Designing a minibinder against methylmalonyl-CoA epimerase

The surface that this binder covers on bacterial methylmalonyl-CoA epimerase spans several strands, their connecting loops and some lysine-rich helical segments. It mixes exposed aromatic and aliphatic side chains with charges of both signs. The binder is a 71-residue protein with three helices.

Target sequence: MIKTIKHIGLAVEDLDAASDFFRKHFQVSVSEREYFGELAFAFIPVEQMSLELLQSTSDDGQIAKFIQKKGQGVHHIAFEVDDIQAELDRLKAEGLKLINEKPYLNAHEDLVAFIHPKSTYGVLIELIQTRTGG

Starting binder sequence: SLSDEEFRALRAALQDLLDYGFVEGFSEEMAEAGSDEEARAAAEARFEEQQSRNDQFHDLVMEEVRRRRQQ

Predicted complex (target, then binder):
């Protein structure tokens, strides 16, 4: 069951410039930059959810390739769920094309999986289950 | 057993492999295939093979998680 929108990922060419832009024009805070694999990212908290600014650190990274094809903008929407494997199994049985049939651990050790945008009106959907008890 | 640095690197490599290999590659192959049924079936088969590889990486990560929880 979807609990909430955890974050909305924004693909940007220059993470520092985008961070400065949001701080200046929307008077928001931006977290410290983090790295995970080829990704650099930072969060803008907005009430109970966040905007996630995402940049590739290499020209052949996933965010760089997204921008080449679609421009800067919304990359994905992440829904928090109670039981990610149960949701994946249900969605597969309903005929959705899953990128991940089993979840994996992200930078923060939350369990995550993606649904292919061909099944979700062109929007890359991420499911997140926060780590219970640890 | 993996060091903390090796475990983080494994998780990062899995995420990079999944995102890059699945979303852009499959969409491009299906667009190029159009209505060509044989090409579409080949694209689907490659997608399923990549899913299987990602599941193997998932299993490696979860085995390390279990090992760390026993320490």
């Amino acid at each position: 069951m979807i609990k909430t929108i955890k974050h909305i990922g924004l693909a940007v060419e220059d993470l520092d410039a985008a961070s400065d832009f949001f701080r200046k024009h929307f008077q928001v805070s931006v977290s410290e930059r983090e790295y995970f694999g080829e990704l650099a990212f930072a969060f803008i908290p907005v009430e109970q959810m966040s905007l996630e600014l995402l940049q590739s650190t290499s020209d052949d990274g996933q965010i760089a390739k997204f921008i080449q094809k679609k421009g800067q903008g919304v990359h994905h929407i992440a829904f928090e769920v109670d039981d990610i494997q149960a949701e994946l199994d249900r969605l597969k049985a309903e005929g959705l094309k899953l990128i991940n049939e089993k979840p994996y651990l992200n930078a923060h050790e939350d369990l995550v999986a993606f649904i292919h945008p061909k099944s979700t009106y062109g929007v890359l959907i991420e499911l997140i289950q926060t780590r219970t008890g640890g | 057993s993996l060091s903390d640095e090796e475990f983080r690197a494994l998780r990062a490599a899995l995420q990079d492999l999944l995102d890059y290999g699945f979303v852009e590659g499959f969409s491009e192959e299906m667009a190029e295939a159009g209505s060509d049924e044989e090409a579409r079936a080949a694209a689907e088969a490659r997608f399923e093979e990549q899913q299987s590889r990602n599941d193997q990486f998932h299993d490696l990560v979860m085995e390390e998680v279990r090992r760390r929880r026993q320490q």

Each mutant is made from the best design so far and compared with it, and every mutation is in the binder. All structures and binding effects here are computed estimates that experiments would have to confirm.

1. Is R8L, in helix 1, favourable or unfavourable for binding? Prediction: Neither; it looks neutral. The binder's Arg8 hydrogen-bonds to the backbone of target Tyr35 and rests against target Phe36. Leucine cannot make that bond and only grazes the ring, while contacts elsewhere with target Pro103 and Leu105 also lapse. The contacts do not explain why these losses cost so little. Arg8 stays.

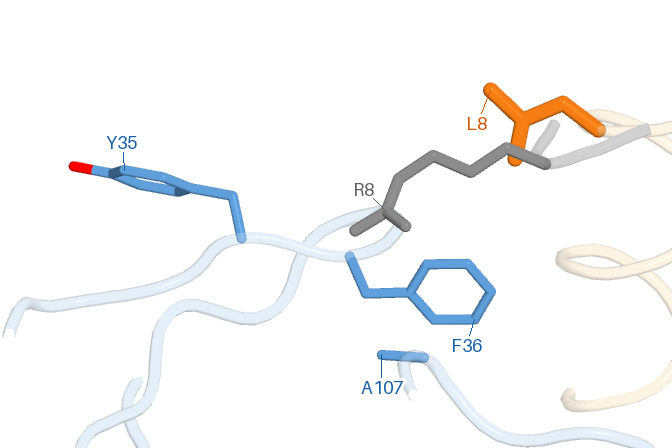
R8L beside target Tyr35, Phe36 and Ala107, with the old side chain in gray, the new one in orange and target residues in blue. The close-ups each come from a single predicted structure, whose polar contacts are dashed; the description keeps to bonds found in a majority of the models.

2. What is the binding consequence of D16E, also in helix 1? Prediction: Essentially unaltered binding. The binder's Asp16 lies near another negative charge, target Glu38. Glutamate carries the same charge on a longer side chain and only brushes target Gly37 and Glu38, so it seems to offer nothing new. The mutation is not kept.

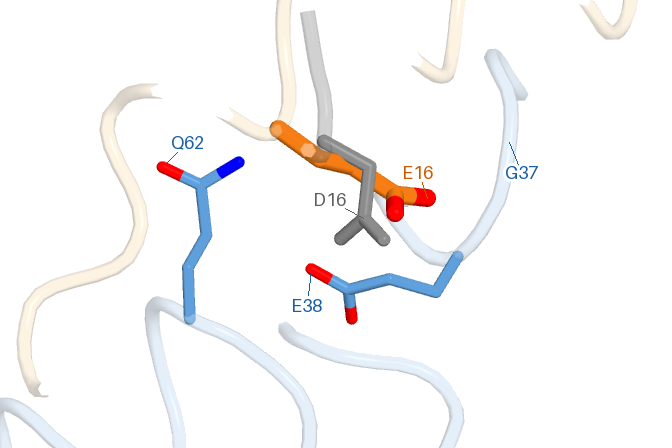
D16E with target Gly37, Glu38 and Gln62.

3. What effect does the charge reversal D16R have on binding? Prediction: None. Arginine removes the like-charge pairing with target Glu38 and could in principle form a salt bridge, but it finds no lasting partner. Together with D16E, this suggests that charge at this position matters little in the starting design, which remains the best so far.

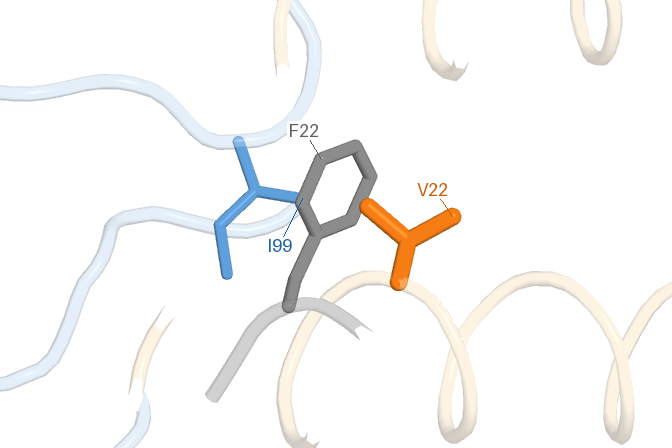
D16R with target Glu38.

4. What would you expect from F22V, in helix 2? Prediction: Probably weaker binding. The binder's Phe22 makes only glancing contact with target Ile99, yet with valine the binder cannot be placed reliably on the target. That light contact does not explain the result; perhaps the ring supports the binder's own fold. Phe22 is retained.

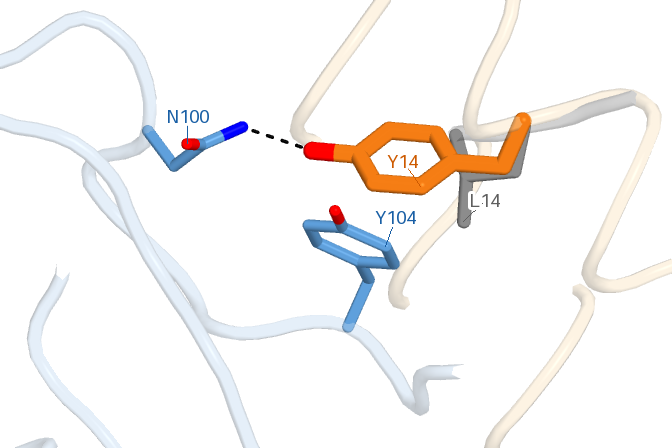
F22V with target Ile99.

5. What is the verdict on L14Y, in helix 1? Prediction: Neutral, with binding about the same. The binder's Leu14 lies against target Tyr104. Tyrosine preserves that contact and adds a hydrogen bond to target Asn100, while binder Asp55 gains one to the backbone of target Lys102. Such bonds may only repay the cost of displacing water from polar groups. Leu14 stays.

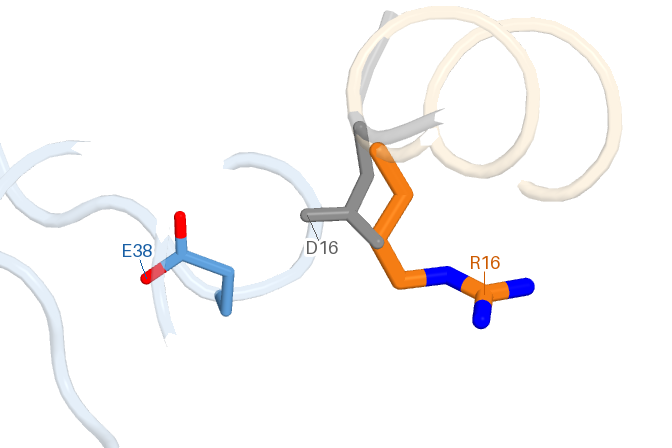
L14Y with target Asn100 and Tyr104.

6. Would V23Y, in helix 2, be worth keeping? Prediction: Not especially; binding barely changes. The binder's Val23 sits against target Ile99 and Pro117. Tyrosine holds both contacts, reaches target Leu124 and makes a hydrogen bond from its backbone to target His116. This hydrophobic patch apparently accommodates a ring without rewarding it, and the starting design stands.

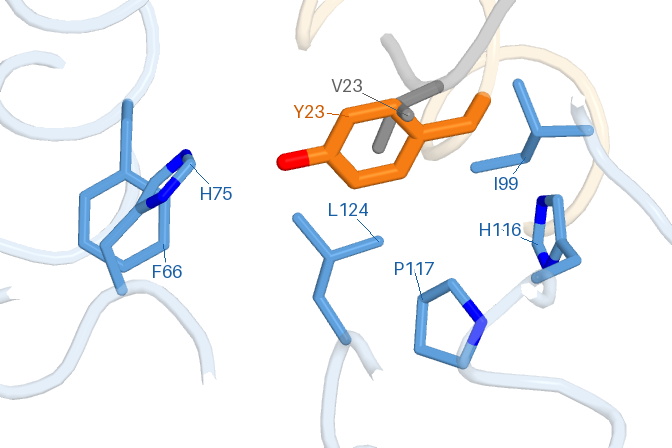
V23Y among target residues including Ile99, His116, Pro117 and Leu124.

7. Is H58L, in helix 3, favourable or unfavourable? Prediction: Unfavourable for binding. The binder's His58 contacts target Lys102 and Pro103 and hydrogen-bonds to the proline's backbone. A leucine side chain cannot supply that bond, which may account for the decline, although the modelled complex is too uncertain to show new contacts. The mutation is dropped.

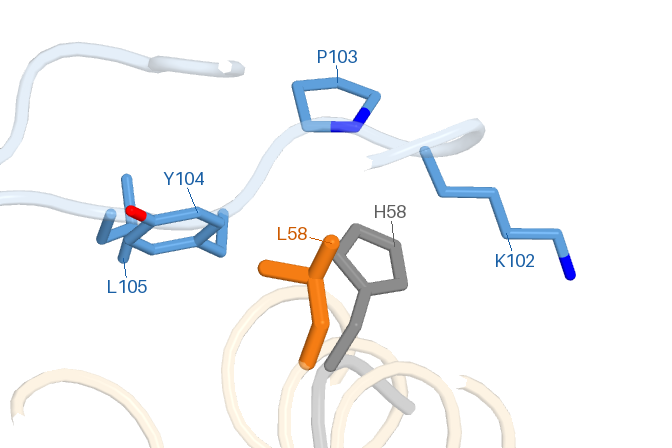
H58L with target Lys102, Pro103, Tyr104 and Leu105.

8. What is the binding consequence of V65Y, further along helix 3? Prediction: Greatly enhanced binding. The binder's Val65 scarcely reaches target Leu105. Tyrosine settles against that leucine and hydrogen-bonds to target Glu109 and Arg131. A long ring with a polar tip seems well suited to a hydrophobic spot edged by charges. Elsewhere, binder Tyr20 gains contact with target Lys69, and target Tyr104 exchanges binder Leu14 and Gln15 for binder His58. This mutant becomes the best design so far.

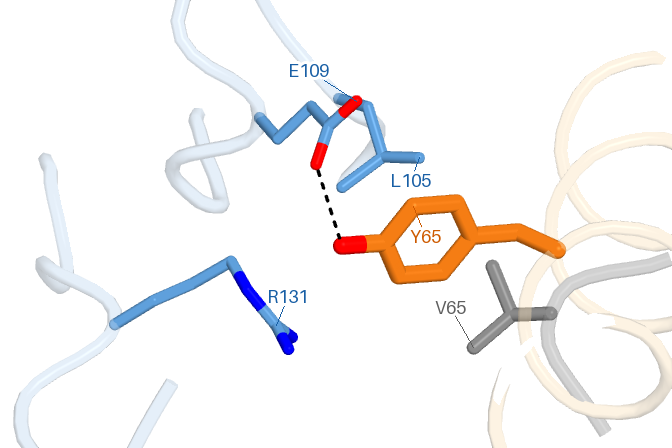
V65Y with target Leu105, Glu109 and Arg131.

9. What does H58N bring to binding? Prediction: Improvement. In the design carrying Tyr65, binder His58 lies against target Tyr104 but no longer bonds to the backbone of target Pro103. Asparagine does both, which, alongside H58L, suggests that a hydrogen-bond donor suits this position. Other shifts may contribute: binder Arg11 gains a salt bridge to target Glu109 as binder Tyr65 loses its bond there, and binder Leu14 and Gln15 return to target Tyr104. H58N is carried forward with V65Y.

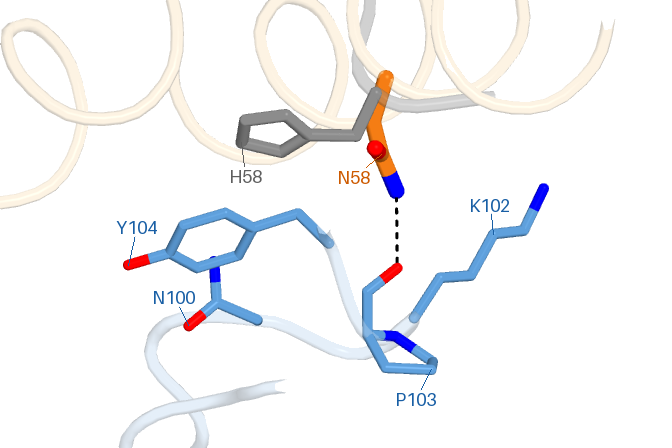
H58N with target Asn100, Lys102, Pro103 and Tyr104.

10. What would you expect from R11G, in helix 1? Prediction: Much weaker binding is likely. The binder's Arg11 stretches across target Phe36 and Leu105, hydrogen-bonds to the backbone of target Asn106 and pairs with target Glu109. Glycine leaves only a faint touch on Phe36, and neighbouring binder residues Arg8, Ala12 and Gln15 lose contacts too. Its flexibility may also loosen the helix. Arg11 is retained.

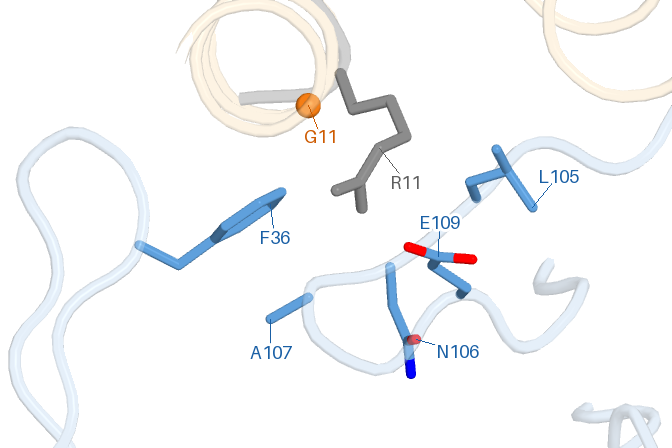
R11G with target Phe36, Leu105, Asn106, Ala107 and Glu109.

11. What is the verdict on D55W, in helix 3? Prediction: Strongly unfavourable, with much weaker binding. The binder's Asp55 sits near the like charge of target Glu101. Tryptophan removes that pairing and leans on target Asn100 and Lys102, but the whole binder shifts. Although new contacts form, binder Leu14 leaves target Tyr104 and binder Val23 loses its backbone bond to target His116. The bulky ring probably does not fit the original arrangement. Asp55 stays.

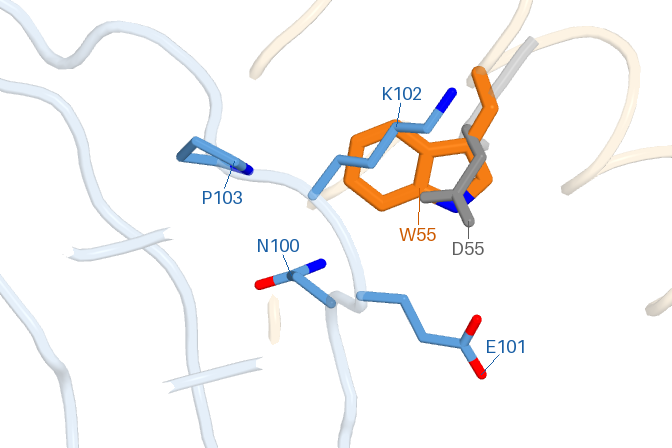
D55W with target Asn100, Glu101, Lys102 and Pro103.

12. Would G21E, in helix 2, be worth keeping? Prediction: Yes, binding improves with it. The binder's Gly21 has no persistent contact with the target, whereas glutamate forms a salt bridge with target Lys65. Binder Asp16 also gains a hydrogen bond to the backbone of target Glu38, while binder Asp19 leaves target Gln62. Matching the charge of this lysine-rich target helix is the likely benefit. G21E joins V65Y and H58N in the best design so far.

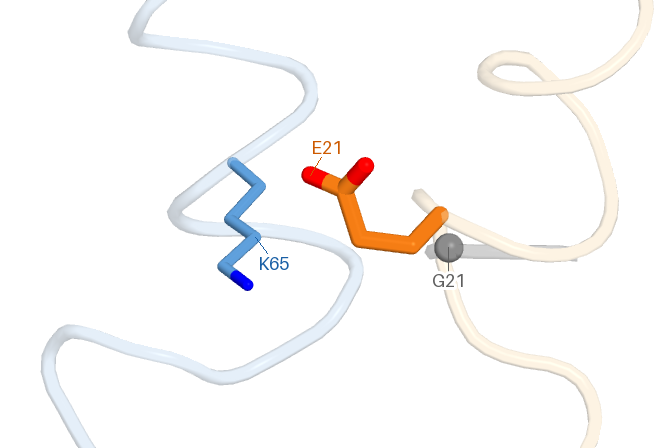
G21E with target Lys65.

13. Is E21Y, at the same position, favourable or unfavourable? Prediction: Very unfavourable for binding. Tyrosine gives up the salt bridge to target Lys65 and finds no stable contact in its place. Binder Tyr20 also parts from target Lys69, and binder Glu24 loses its salt bridge to target Lys70. Since both glycine and tyrosine trail glutamate, negative charge appears to matter more here than bulk. Glu21 is kept.

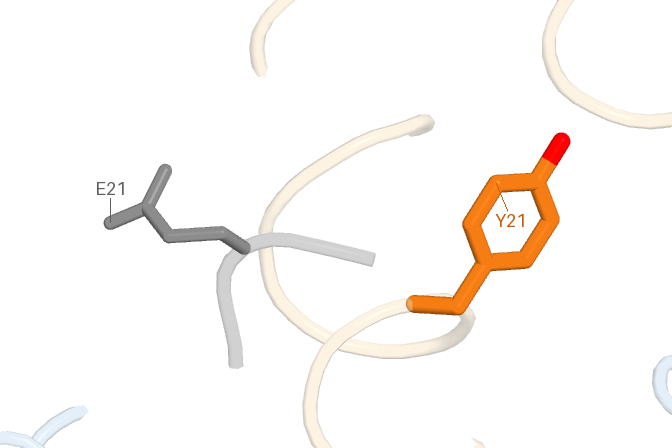
E21Y, with the earlier binder superimposed on the new pose and no target residue near enough to draw.

14. What is the binding consequence of Y20T, next door in helix 2? Prediction: Greatly reduced binding. The binder's Tyr20 nestles against target Lys65, Phe66 and Lys69. Threonine instead touches target Gln62 and hydrogen-bonds to its backbone. Even with gains elsewhere, including a salt bridge from binder Glu28 to target Lys69, it apparently cannot replace a broad ring lying against phenylalanine and the hydrocarbon stems of lysines. Tyr20 stays.

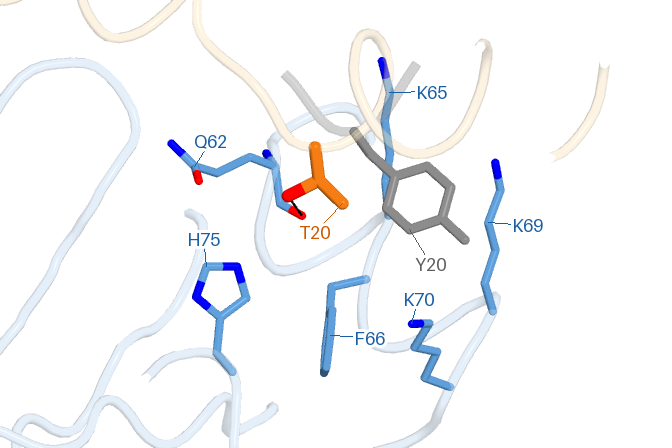
Y20T among target residues including Gln62, Lys65, Phe66 and Lys69.

15. Briefly, what effect does Y65I have on binding? Prediction: A steep decline. In the best design so far, binder Tyr65 contacts target Leu105, and isoleucine does too, so that contact alone does not explain the difference. However, binder Arg11 loses its hold on target Leu105 and Glu109, and binder Arg8 loses a bond to the backbone of target Ala107. Tyrosine may support this neighbourhood in a way that the shorter, branched valine and isoleucine cannot. Tyr65 is retained.

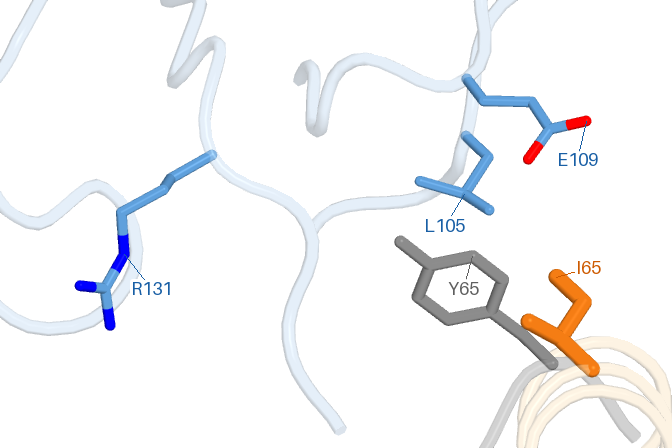
Y65I with target Leu105, Glu109 and Arg131.

16. What would you expect from the charge reversal R11E? Prediction: Much weaker binding, most likely. Glutamate only skims target Phe36 and loses the arginine's contacts with target Leu105, Asn106 and Glu109, the last of which it would tend to repel. Binder Arg8 also lets go of target Tyr35, Phe36 and Ala107. Taken with R11G, this suggests that the position benefits from arginine's combination of reach and positive charge. The mutation is dropped.

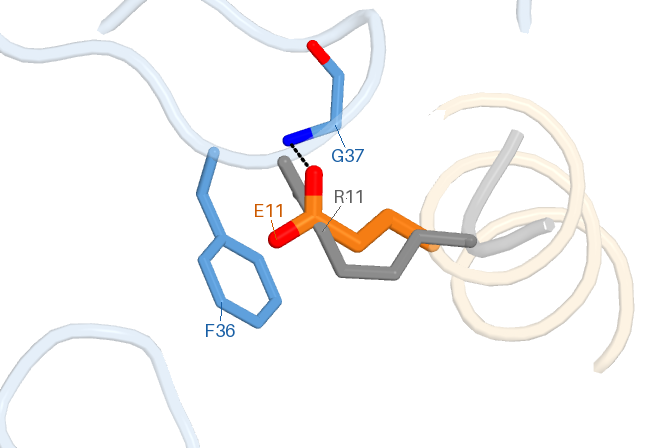
R11E with target Phe36 and Gly37, the earlier binder superimposed on the new pose.

17. What is the verdict on S27A, in helix 2? Prediction: Unfavourable, with weaker binding. The binder's Ser27 rests against target Lys118, whereas alanine only brushes target His116. Binder Asp16 also loses its bond to the backbone of target Glu38. The serine hydroxyl may help maintain contact in this polar setting, although it shows no hydrogen bond to the target. Ser27 stays.

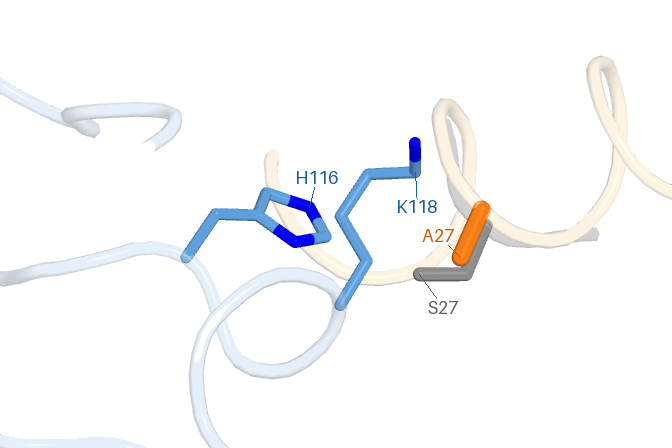
S27A with target His116 and Lys118.

18. Would V23M be worth keeping? Prediction: No, binding declines with it. Methionine preserves the contact with target Ile99 and the backbone bond to target His116, but trades target Pro117 for Leu124. The bond from binder Asp16 to target Glu38 disappears as well. Tyrosine, neutral here in the starting design, reached Leu124 while keeping Pro117, so losing the proline contact is a plausible cause. Val23 is retained.

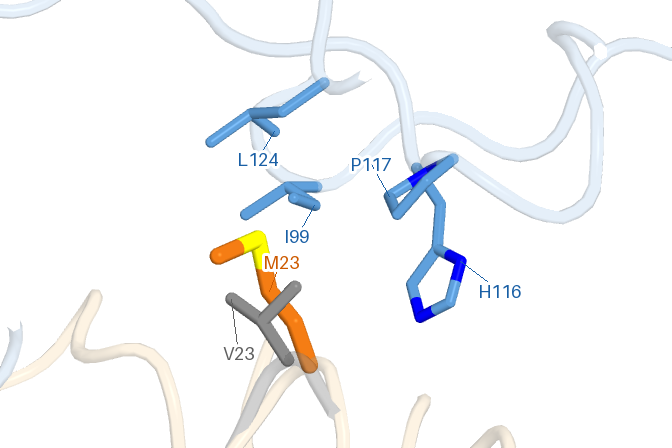
V23M with target Ile99, His116, Pro117 and Leu124.

The best design overall is mutant 12, which combines G21E, H58N and V65Y. It is predicted to bind far better than the starting design, and its interface is modelled with confidence.

Final binder sequence: SLSDEEFRALRAALQDLLDYEFVEGFSEEMAEAGSDEEARAAAEARFEEQQSRNDQFNDLVMEEYRRRRQQ

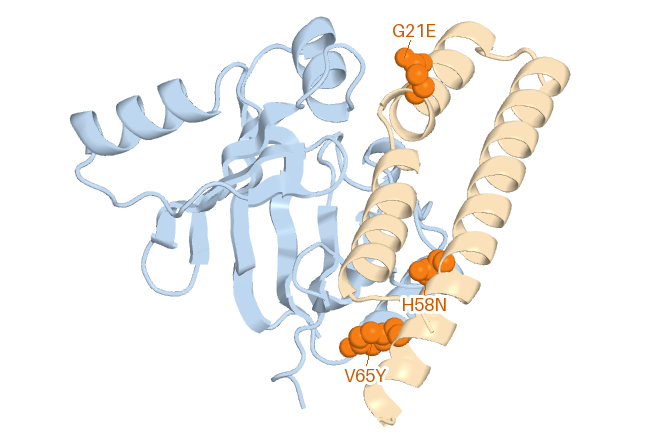
The whole final complex, with the target in pale blue, the binder in pale orange and the side chains that differ from the start as orange spheres.

What does this target want from a binder? Around target Phe36, Leu105 and Glu109, the predictions favour arginine at binder position 11 and tyrosine at 65, both pairing a nonpolar body with a polar tip. Beside target Pro103 and Tyr104, they favour a compact hydrogen-bond donor, asparagine, at binder position 58. Against the target helix bearing Lys65, Phe66 and Lys69, they favour an aromatic ring at binder position 20 and a negative charge at 21. They also support keeping the binder's Phe22 and Ser27, and a residue such as valine at 23 that touches both Ile99 and Pro117 of the target.

In the binder, the predictions argue against glycine or glutamate at 11, threonine at 20, tyrosine at 21, valine at 22, methionine at 23, alanine at 27, tryptophan at 55, leucine at 58 and short branched side chains at 65. Positions 8, 14 and 16 tolerate the substitutions tried in the starting design. Overall, they favour side chains that match the local shape and charge while leaving the main contacts intact, since an added contact alone does not ensure better predicted binding.